# Design review: a helical minibinder against a cofactor-biosynthesis domain

The target is the dinitrogenase iron-molybdenum cofactor biosynthesis domain-containing protein from Bacteria; the sequence used here may be one domain of it.

Target sequence: MLNMSNVRLAIPSVRPGGLSAECSGHFGRCDCFTIVEINDGKRVKDTVIDNPPHYEGGCLRPVNLLSEHQVNALVVQGIGAWPLSGFRQAGIEVYQANEPTVQKVVDAFCAGKISPIDDRQVCQHH

The binder is a 94-residue helical minibinder. Starting design: DMFEKVIFNDEIVEKNEDDEDFAFFIAFLMQMEIKKLLKREPPRTRRELRRMLRKIERGAARVRTKRELRRFLRMLRREGRKLRRIARRSRRRQ

A model of the two together, with the target as the first chain:
Amino acid sequence: MLNMSNVRLAIPSVRPGGLSAECSGHFGRCDCFTIVEINDGKRVKDTVIDNPPHYEGGCLRPVNLLSEHQVNALVVQGIGAWPLSGFRQAGIEVYQANEPTVQKVVDAFCAGKISPIDDRQVCQHH
Amino acid sequence: DMFEKVIFNDEIVEKNEDDEDFAFFIAFLMQMEIKKLLKREPPRTRRELRRMLRKIERGAARVRTKRELRRFLRMLRREGRKLRRIARRSRRRQ
């Protein structure tokens, strides 16, 4: 269980990112990540990091990118089993939400309305 | 050590050999182990580890078809055997 005292939350975002940005439906192919620092359940700071437009290293390149930025939580709309395993190995807790904007995701997360992803919510194609 | 449990389990590999995310997960686990070893291995071994890392990165960037994916996975298994030997040798020195 993630401690709400010190969270660096990543939200896949549509360019230019930030709190007003639309959320991207695909964490691996998003334009950028909005990184939100949350202390004691309150948003303190947000920054934006680019997700290179070319997909190199598959769906697990974001795992390295987010880990390098000390992200410990990620909110996705959907994710495959192997990428989920990669984030967990990197110490990044994965949550599921379908909010339209980054601000709404952050609000819901801080309100405790977003749950960790359930194994039943994982998409796997044959 | 996590990569060993996955990449050398024939049942898991057979079920996932056409899954791009699987191959990239294996590559990721190996990269984690390589980066860990780079911090403690002597210069000659570090050169070998960096070569491995570049090979994994270059191989990942070239995957576009299922044939290329399977070739990449085979390369990962070959490099994985080398990495396993290095990791086991390193642990015995602790």

Every structure here is a computed model, and each verdict comes from predicted interface scores; no affinity has been measured.

The binder sits over two target helices and the loop leading into the first. That loop runs from Tyr55 to Gly58. The first helix presents Cys59, Leu60, Val63 and Asn64; the second presents Trp82, Pro83, Ser85, Gly86, Gln89 and Ala90. Much of this surface is nonpolar, with polar groups at Asn64 and Gln89.

Most of the binder's contacts come from its third helix. Phe22 lies against target Trp82, and Phe24 covers Gly57, Gly58 and Leu60. Phe25 reaches Leu60, Trp82, Ser85 and Gly86, while Phe28 fills the space around Leu60, Val63, Asn64 and Gly86. Asp21 meets Cys59 and Pro83, and Leu29 rests on Gln89. From the second helix, Ile12 touches Trp82 and Asn16 both packs against it and hydrogen-bonds to it. Met2, on the first helix, also rests on Gln89.

## 1. Trial 1: arginine in place of Asp19, leucine in place of Phe22 and Phe24

Together these changes are predicted to be severely damaging, and the starting design remains the best design so far. In that design, binder Asp19 sits in a loop at the fringe of target Trp82 and Gln124, Phe22 packs against Trp82, and Phe24 covers Gly57, Gly58 and Leu60. With all three replaced, the model no longer settles on a trustworthy placement, so there are no new contacts to interpret. The set removes two aromatic rings and reverses a charge, a plausible source of trouble, but the trial cannot say which change matters most.

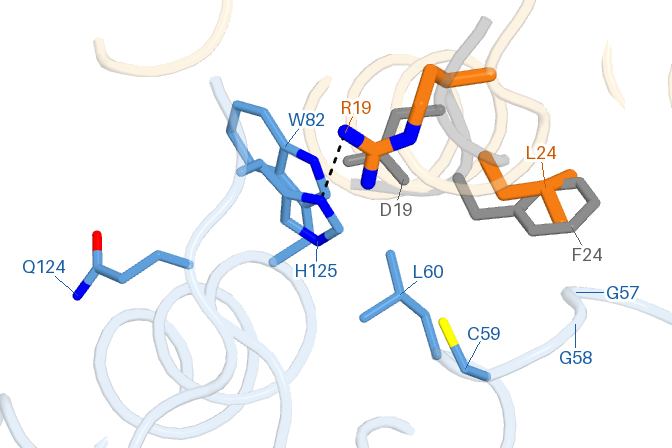
Trial 1, with leucine in place of Phe24 and arginine in place of Asp19, near target Gly57, Gly58, Leu60, Trp82 and Gln124; the old side chains are gray, the new ones orange and the target's residues blue. Each close-up shows one of several predicted models, with close polar atoms joined by dashes; some don't hold up in repeat predictions, and the text doesn't count them.

## 2. Trial 2: leucine in place of Phe25

The calculation disfavors this change, and Phe25 stays. That phenylalanine lies in the middle of the third helix and bridges the two target helices, touching Leu60 on one and Trp82, Ser85 and Gly86 on the other. With leucine there, the binder has no reliably predicted position. Leucine is still nonpolar but smaller and without a ring, so the likely inference is that this spot needs more than greasiness alone.

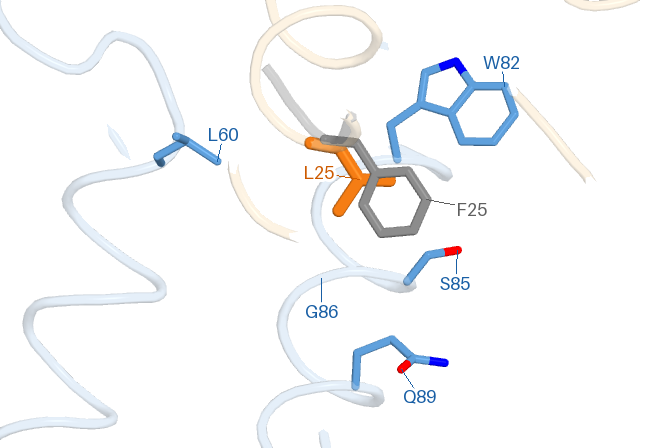
Trial 2, with leucine in place of Phe25, near target Leu60, Trp82, Ser85, Gly86 and Gln89.

## 3. Trial 3: isoleucine in place of Phe24, tryptophan in place of Phe25, lysine in place of Ala60

This combination ranks far lower than the best design so far, and none of it is kept. Before the changes, binder Phe24 covers Gly57, Gly58 and Leu60 of the target, Phe25 spans Leu60 to Gly86, and Ala60, on the fourth helix, only grazes Gly57. Afterward the predicted placement is too uncertain to read. One position loses its ring, the next gains a bulkier one, and a small residue becomes long and charged. Any of these could upset the fit, and the trial does not separate them.

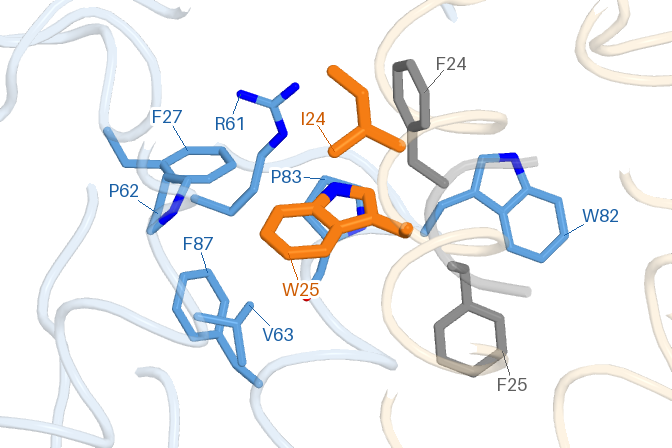
Trial 3, with tryptophan in place of Phe25 and isoleucine in place of Phe24, near target Arg61, Val63, Trp82, Pro83 and Phe87.

## 4. Trial 4: glutamine in place of Leu29

The modelled interaction gets weaker, so Leu29 is retained. This leucine sits on the third helix and packs against target Gln89. It might seem that a glutamine would pair well with another glutamine, but the model finds no dependable arrangement in which it does. A reasonable inference is that a nonpolar side chain resting on Gln89 serves better here than a polar one that must give up water to fit.

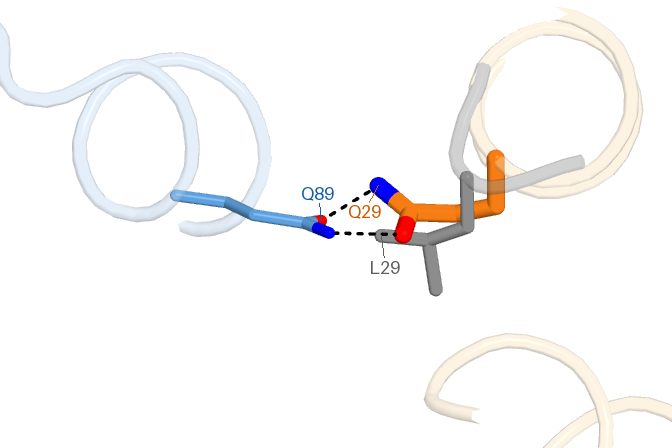
Trial 4, with glutamine in place of Leu29, near target Gln89.

## 5. Trial 5: arginine in place of Asp19

Tested alone, this change is predicted to be damaging, and Asp19 is kept. The aspartate lies in the loop before the third helix, at the edge of target Trp82 and Gln124. Arginine remains a peripheral neighbor of those two residues and also comes near His126, without forming a firm contact. Elsewhere, binder Phe25 loses its packing on Leu60. Reversing the charge at this edge is the probable problem, though the contacts do not show exactly how it is felt.

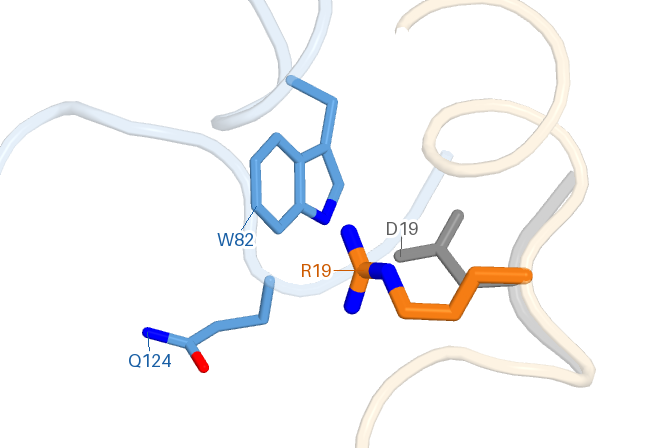
Trial 5, with arginine in place of Asp19, near target Trp82 and Gln124.

## 6. Trial 6: asparagine in place of Asp21

This change is tolerated: the prediction is about level with the best design so far, which is left as it was. Asp21, near the start of the third helix, packs against target Cys59 and Pro83. Asparagine hydrogen-bonds to the backbone of Cys59 and packs on Leu60 and Pro83. Against that gain, binder Met2 loses its contact with Gln89 and Phe28 its contact with Leu60. The gains and losses may roughly cancel, which suggests that a negative charge is not essential at this position.

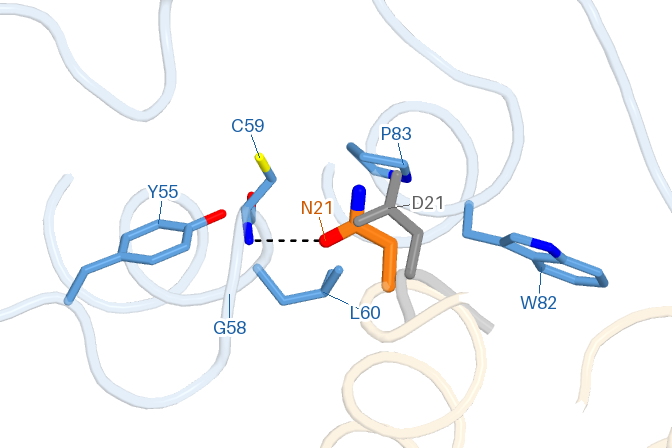
Trial 6, with asparagine in place of Asp21, near target Tyr55, Gly58, Cys59, Leu60, Trp82 and Pro83.

## 7. Trial 7: lysine in place of Asp19

Lysine ranks far lower here, and the aspartate again stays. The original residue has only marginal contact with target Trp82 and Gln124, yet with lysine the model loses confidence in the whole placement. Like arginine, lysine swaps a negative charge for a positive one, so the shared inference is that this edge of the interface disfavors added positive charge. Why lysine fares worse than arginine is not something the contacts explain.

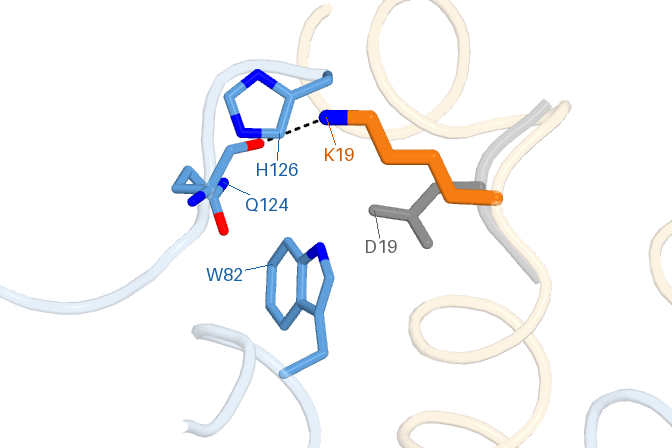
Trial 7, with lysine in place of Asp19, near target Trp82, Gln124 and His126.

## 8. Trial 8: valine in place of Met2

The calculation sees almost no difference, and the change is not adopted. Met2 lies on the first helix, where its long, flexible side chain packs on target Gln89. The shorter valine makes only slight contact with the same residue. Since the ranking hardly moves, this packing appears to contribute little to the predicted interface; that is an inference from one quiet result.

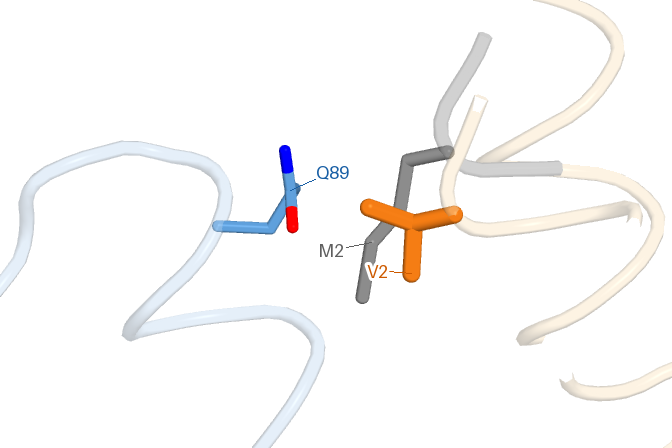
Trial 8, with valine in place of Met2, near target Gln89.

## 9. Trial 9: histidine in place of Met2, methionine in place of Phe22 and Phe25

As a set, these changes are predicted to be strongly damaging, and all three original residues remain. Met2 packs on target Gln89, Phe22 lies against Trp82, and Phe25 reaches from Leu60 across to Trp82, Ser85 and Gly86. None of these contacts can be followed into the new model, whose placement is unreliable. Two rings leave the region around Trp82 at once, which may explain much of the loss, but the histidine cannot be excluded.

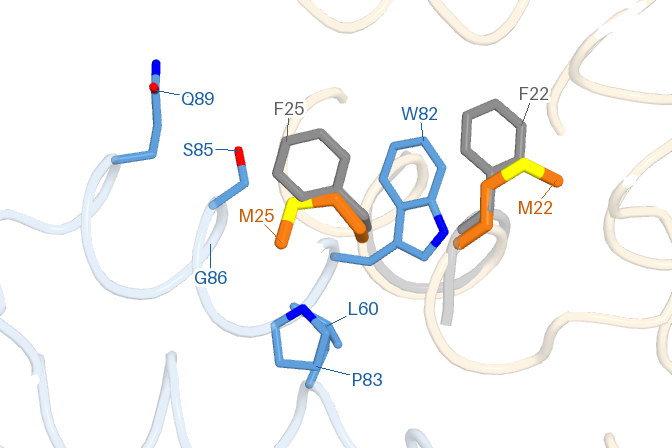
Trial 9, with methionine in place of Phe25 and Phe22, near target Leu60, Trp82, Pro83, Ser85, Gly86 and Gln89.

## 10. Trial 10: threonine in place of Asn16

This single change is predicted to be severely damaging, so Asn16 is kept. It projects from the second helix, packing against target Trp82 and hydrogen-bonding to it. Threonine is also polar, but it carries a hydroxyl rather than an amide and is smaller. With it in place, no trustworthy pose emerges. The inference is that the asparagine amide is well matched to Trp82 and that polarity alone is not an adequate substitute.

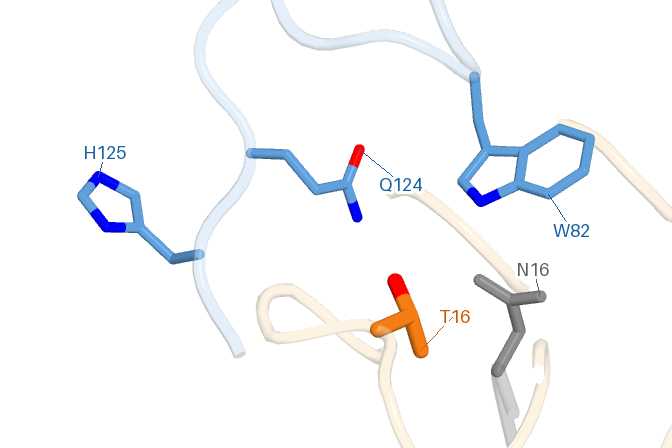
Trial 10, with threonine in place of Asn16 laid onto the earlier design's pose, near target Trp82, Gln124 and His125.

## 11. Trial 11: valine in place of Phe28

This change is predicted to be highly advantageous and becomes part of the best design so far. Phe28 packs against target Leu60, Val63, Asn64 and Gly86. Valine keeps only the contacts with Leu60 and Val63, but the binder shifts as a whole. Ala27 now packs on Leu60, Gln31 hydrogen-bonds to Asn64, and Met32 packs on Gln89. In exchange, Met2 gives up its packing on Gln89 and Phe25 its packing on Leu60. The likely reading is that the smaller side chain lets the third helix settle into a better overall fit.

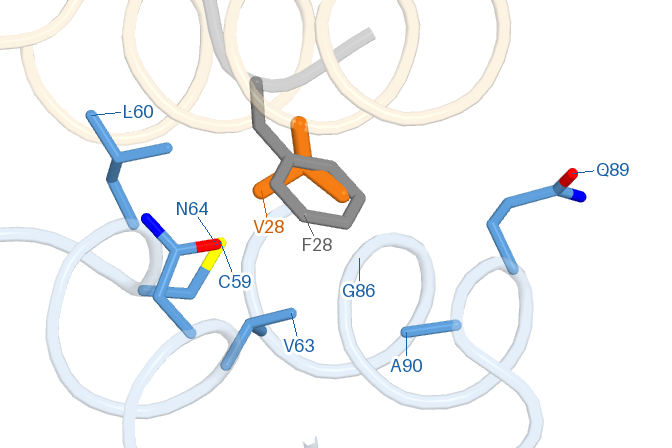
Trial 11, with valine in place of Phe28, near target Cys59, Leu60, Val63, Asn64, Gly86, Gln89 and Ala90.

## 12. Trial 12: methionine in place of Phe24

Made on the Val28 design, this change ranks lower, and Phe24 is retained. The phenylalanine covers Gly57, Gly58 and Leu60 of the target. Methionine packs on Cys59 and Leu60 instead, leaving the two loop glycines, while binder Met2 regains its contact with Gln89. That recovery does not make up the difference. Losing the cover over the glycine loop is the probable cost.

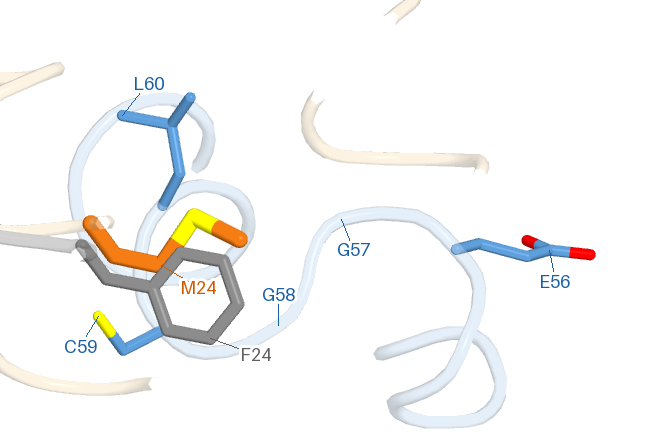
Trial 12, with methionine in place of Phe24, near target Glu56, Gly57, Gly58, Cys59 and Leu60.

## 13. Trial 13: leucine in place of Met32

The calculation favors this change, and Leu32 joins Val28 in the best design so far. Residue 32 lies toward the far end of the third helix, where both methionine and leucine pack on target Gln89 and Ala90. Its own contacts therefore do not explain the improvement. Elsewhere, Phe24 now also packs on Glu56 and Val28 on Cys59. A less flexible side chain at position 32 may help hold the helix in place, but that is only a tentative inference.

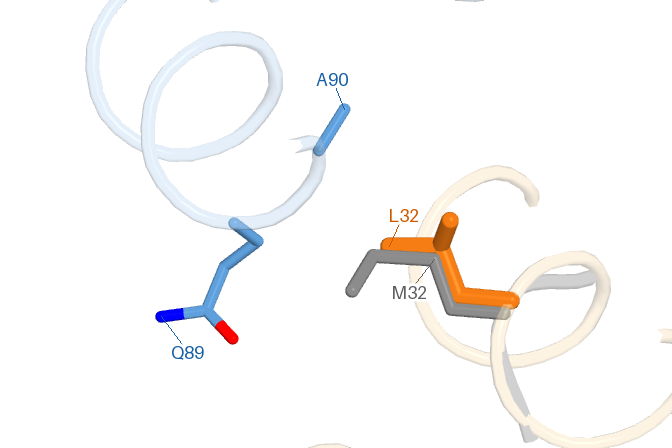
Trial 13, with leucine in place of Met32, near target Gln89 and Ala90.

## 14. Trial 14: leucine in place of Ile12, methionine in place of Phe24, aspartate in place of Glu57

The combined changes are predicted to be severely damaging, and none is carried forward. Ile12 and Glu57 have no steady contact with the target beforehand, while Phe24 covers Glu56, Gly57, Gly58 and Leu60. In the new model, which shifts as a whole, Leu12 still makes no steady contact. Asp57 forms a salt bridge with target Arg61, and Met24 moves to Cys59, Leu60 and Pro83. Val28 loses Cys59. The new salt bridge evidently does not rescue the design; lost cover over the loop may contribute, but the three changes cannot be untangled here.

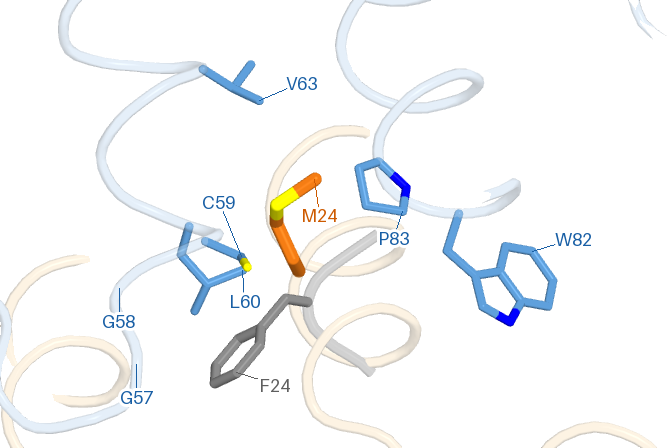
Trial 14, with methionine in place of Phe24, near target Gly57, Gly58, Cys59, Leu60, Val63, Trp82 and Pro83.

## 15. Trial 15: leucine in place of Met2, serine in place of Asn16, tyrosine in place of Leu32

This set ranks far below the best design so far, which stays unchanged. There, Met2 only brushes target Gln89, Asn16 packs on and hydrogen-bonds to Trp82, and Leu32 packs on Gln89 and Ala90. With the replacements, the model offers no dependable pose. Serine lacks the asparagine amide, and tyrosine brings a large ring to a spot that leucine fills compactly. Both are plausible causes, but neither is isolated.

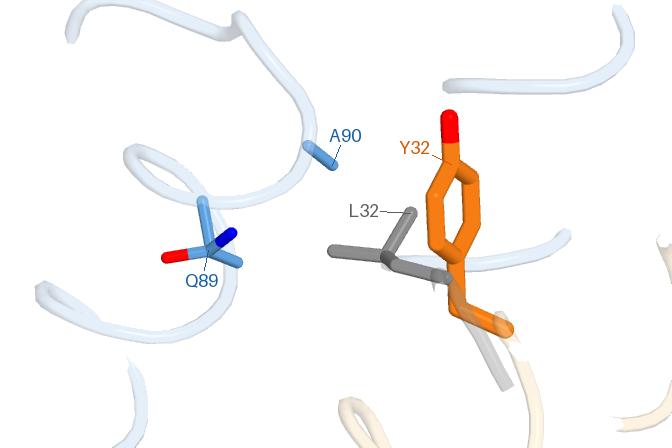
Trial 15, with tyrosine in place of Leu32, near target Gln89 and Ala90.

## 16. Trial 16: aspartate in place of Glu57

The change is neutral in the calculation and is not adopted. Residue 57 is on the fourth helix, and neither glutamate nor the shorter aspartate makes a steady contact with the target. Both carry the same negative charge. With so little altered at the interface, an unchanged ranking is unsurprising.

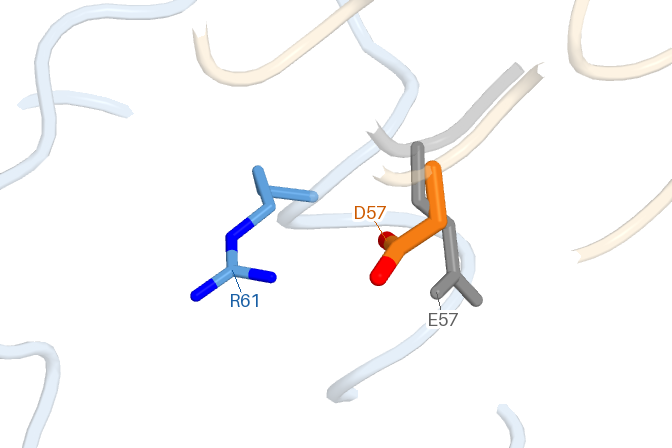
Trial 16, with aspartate in place of Glu57, near target Arg61.

## 17. Trial 17: leucine in place of Phe24

The modelled interaction becomes far weaker, and Phe24 remains. The phenylalanine packs over Glu56, Gly57, Gly58 and Leu60 of the target; leucine reaches only Cys59 and Leu60. Two neighbors also suffer, as binder Asp21 loses Trp82 and Val28 loses Cys59. The inference is one of size: leucine is too small to cover the loop while also meeting the helix.

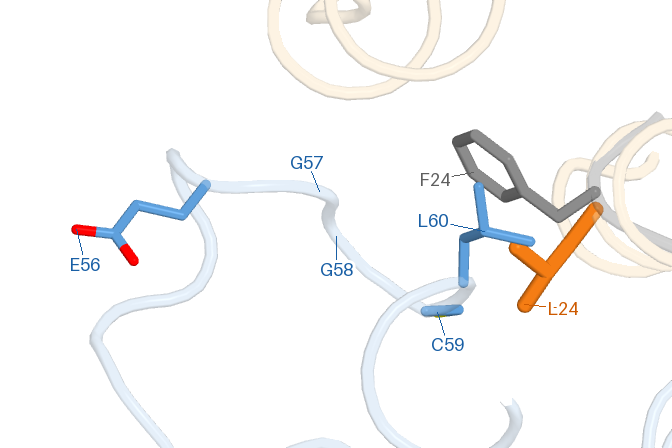
Trial 17, with leucine in place of Phe24, near target Glu56, Gly57, Gly58, Cys59 and Leu60.

## 18. Trial 18: leucine in place of Glu20, arginine in place of Val28, valine in place of Leu29

Together, these changes are strongly disfavored, and the best design so far stands. In it, Glu20 only skims target Gly57, Val28 packs among Cys59, Leu60, Val63 and Gly86, and Leu29 rests on Gln89. The altered binder has no confidently modelled position. Placing a long, charged arginine in Val28's largely nonpolar surroundings is a likely liability, though the other two changes may also contribute.

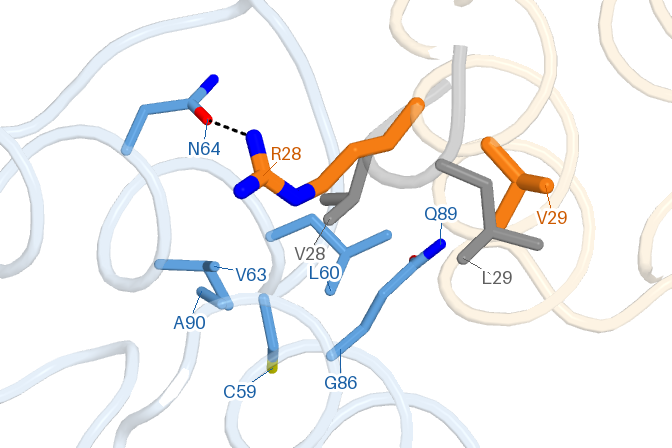
Trial 18, with arginine in place of Val28 and valine in place of Leu29, near target Cys59, Leu60, Val63, Asn64, Gly86, Gln89 and Ala90.

## 19. Trial 19: valine in place of Met2, leucine in place of Glu20, methionine in place of Phe24

This combination is predicted to be advantageous, and all three changes enter the best design so far. Val2, like Met2 before it, makes only slight contact with target Gln89. Leu20 now packs on Gly57, which Glu20 merely grazed. Met24 keeps Glu56, Gly58 and Leu60 but gives up the Gly57 contact that Phe24 made. One inference is that nonpolar Leu20 takes over the cover of Gly57, making methionine more acceptable nearby. The trial does not isolate any single change as the cause.

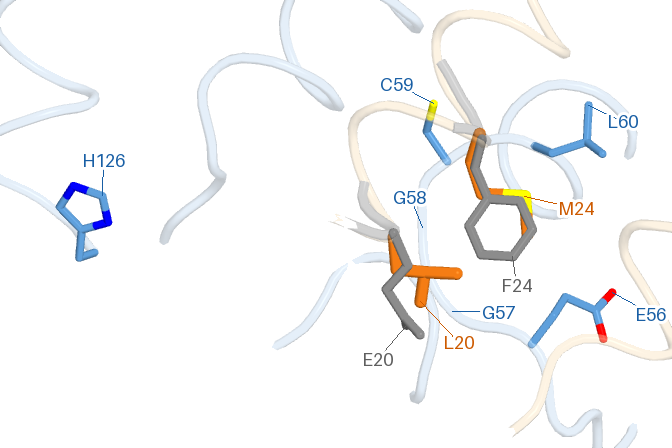
Trial 19, with methionine in place of Phe24 and leucine in place of Glu20, near target Glu56, Gly57, Gly58, Cys59, Leu60 and His126.

## The overall best design

The best design overall is the one from Trial 19. It carries Val2, Leu20, Met24, Val28 and Leu32, and it ranks far higher than the starting design, with a confidently predicted interface.

Final design: DVFEKVIFNDEIVEKNEDDLDFAMFIAVLMQLEIKKLLKREPPRTRRELRRMLRKIERGAARVRTKRELRRFLRMLRREGRKLRRIARRSRRRQ

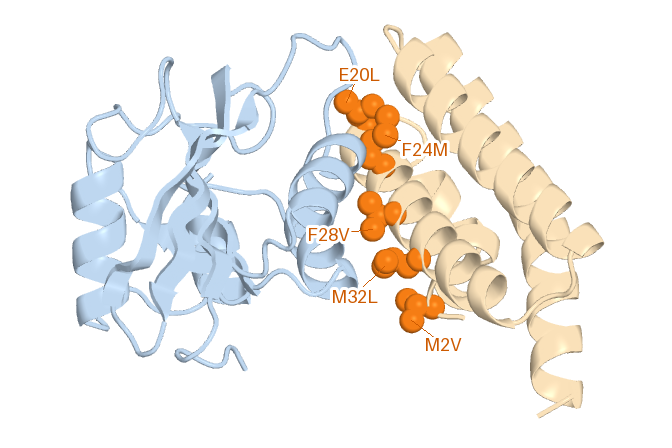
The whole final complex, with the target in pale blue, the binder in pale orange and the side chains that differ from the start as orange spheres.

## What this target wants from a binder

The predictions favor a binder whose third helix lies across both target helices and supplies mostly nonpolar side chains. Around target Trp82, they favor keeping asparagine at binder position 16: threonine alone is severely damaging, and serine fails within a set. Phenylalanine at 25 is also favored, since leucine alone does worse and the sets containing tryptophan or methionine there fail. Phe22 stays in every favored design, but its replacements are tested only in combination.

Against target Leu60 and Val63, position 28 favors a compact nonpolar residue. Valine is much better than phenylalanine, while arginine appears only in a failed set. Farther along, leucine at 29 and 32 suits target Gln89 and its surroundings; glutamine at 29 is disfavored.

The loop from Glu56 to Gly58 needs nonpolar cover. Phenylalanine at 24 provides it and leucine does not. Methionine is disfavored alone but works in the final design alongside Leu20, a pairing worth keeping together until the two are tested apart.

The predictions advise against a positive charge at 19, where both arginine and lysine do worse than aspartate. Positions 2, 21 and 57 look more forgiving: valine, asparagine and aspartate, respectively, are each tolerated when tried alone.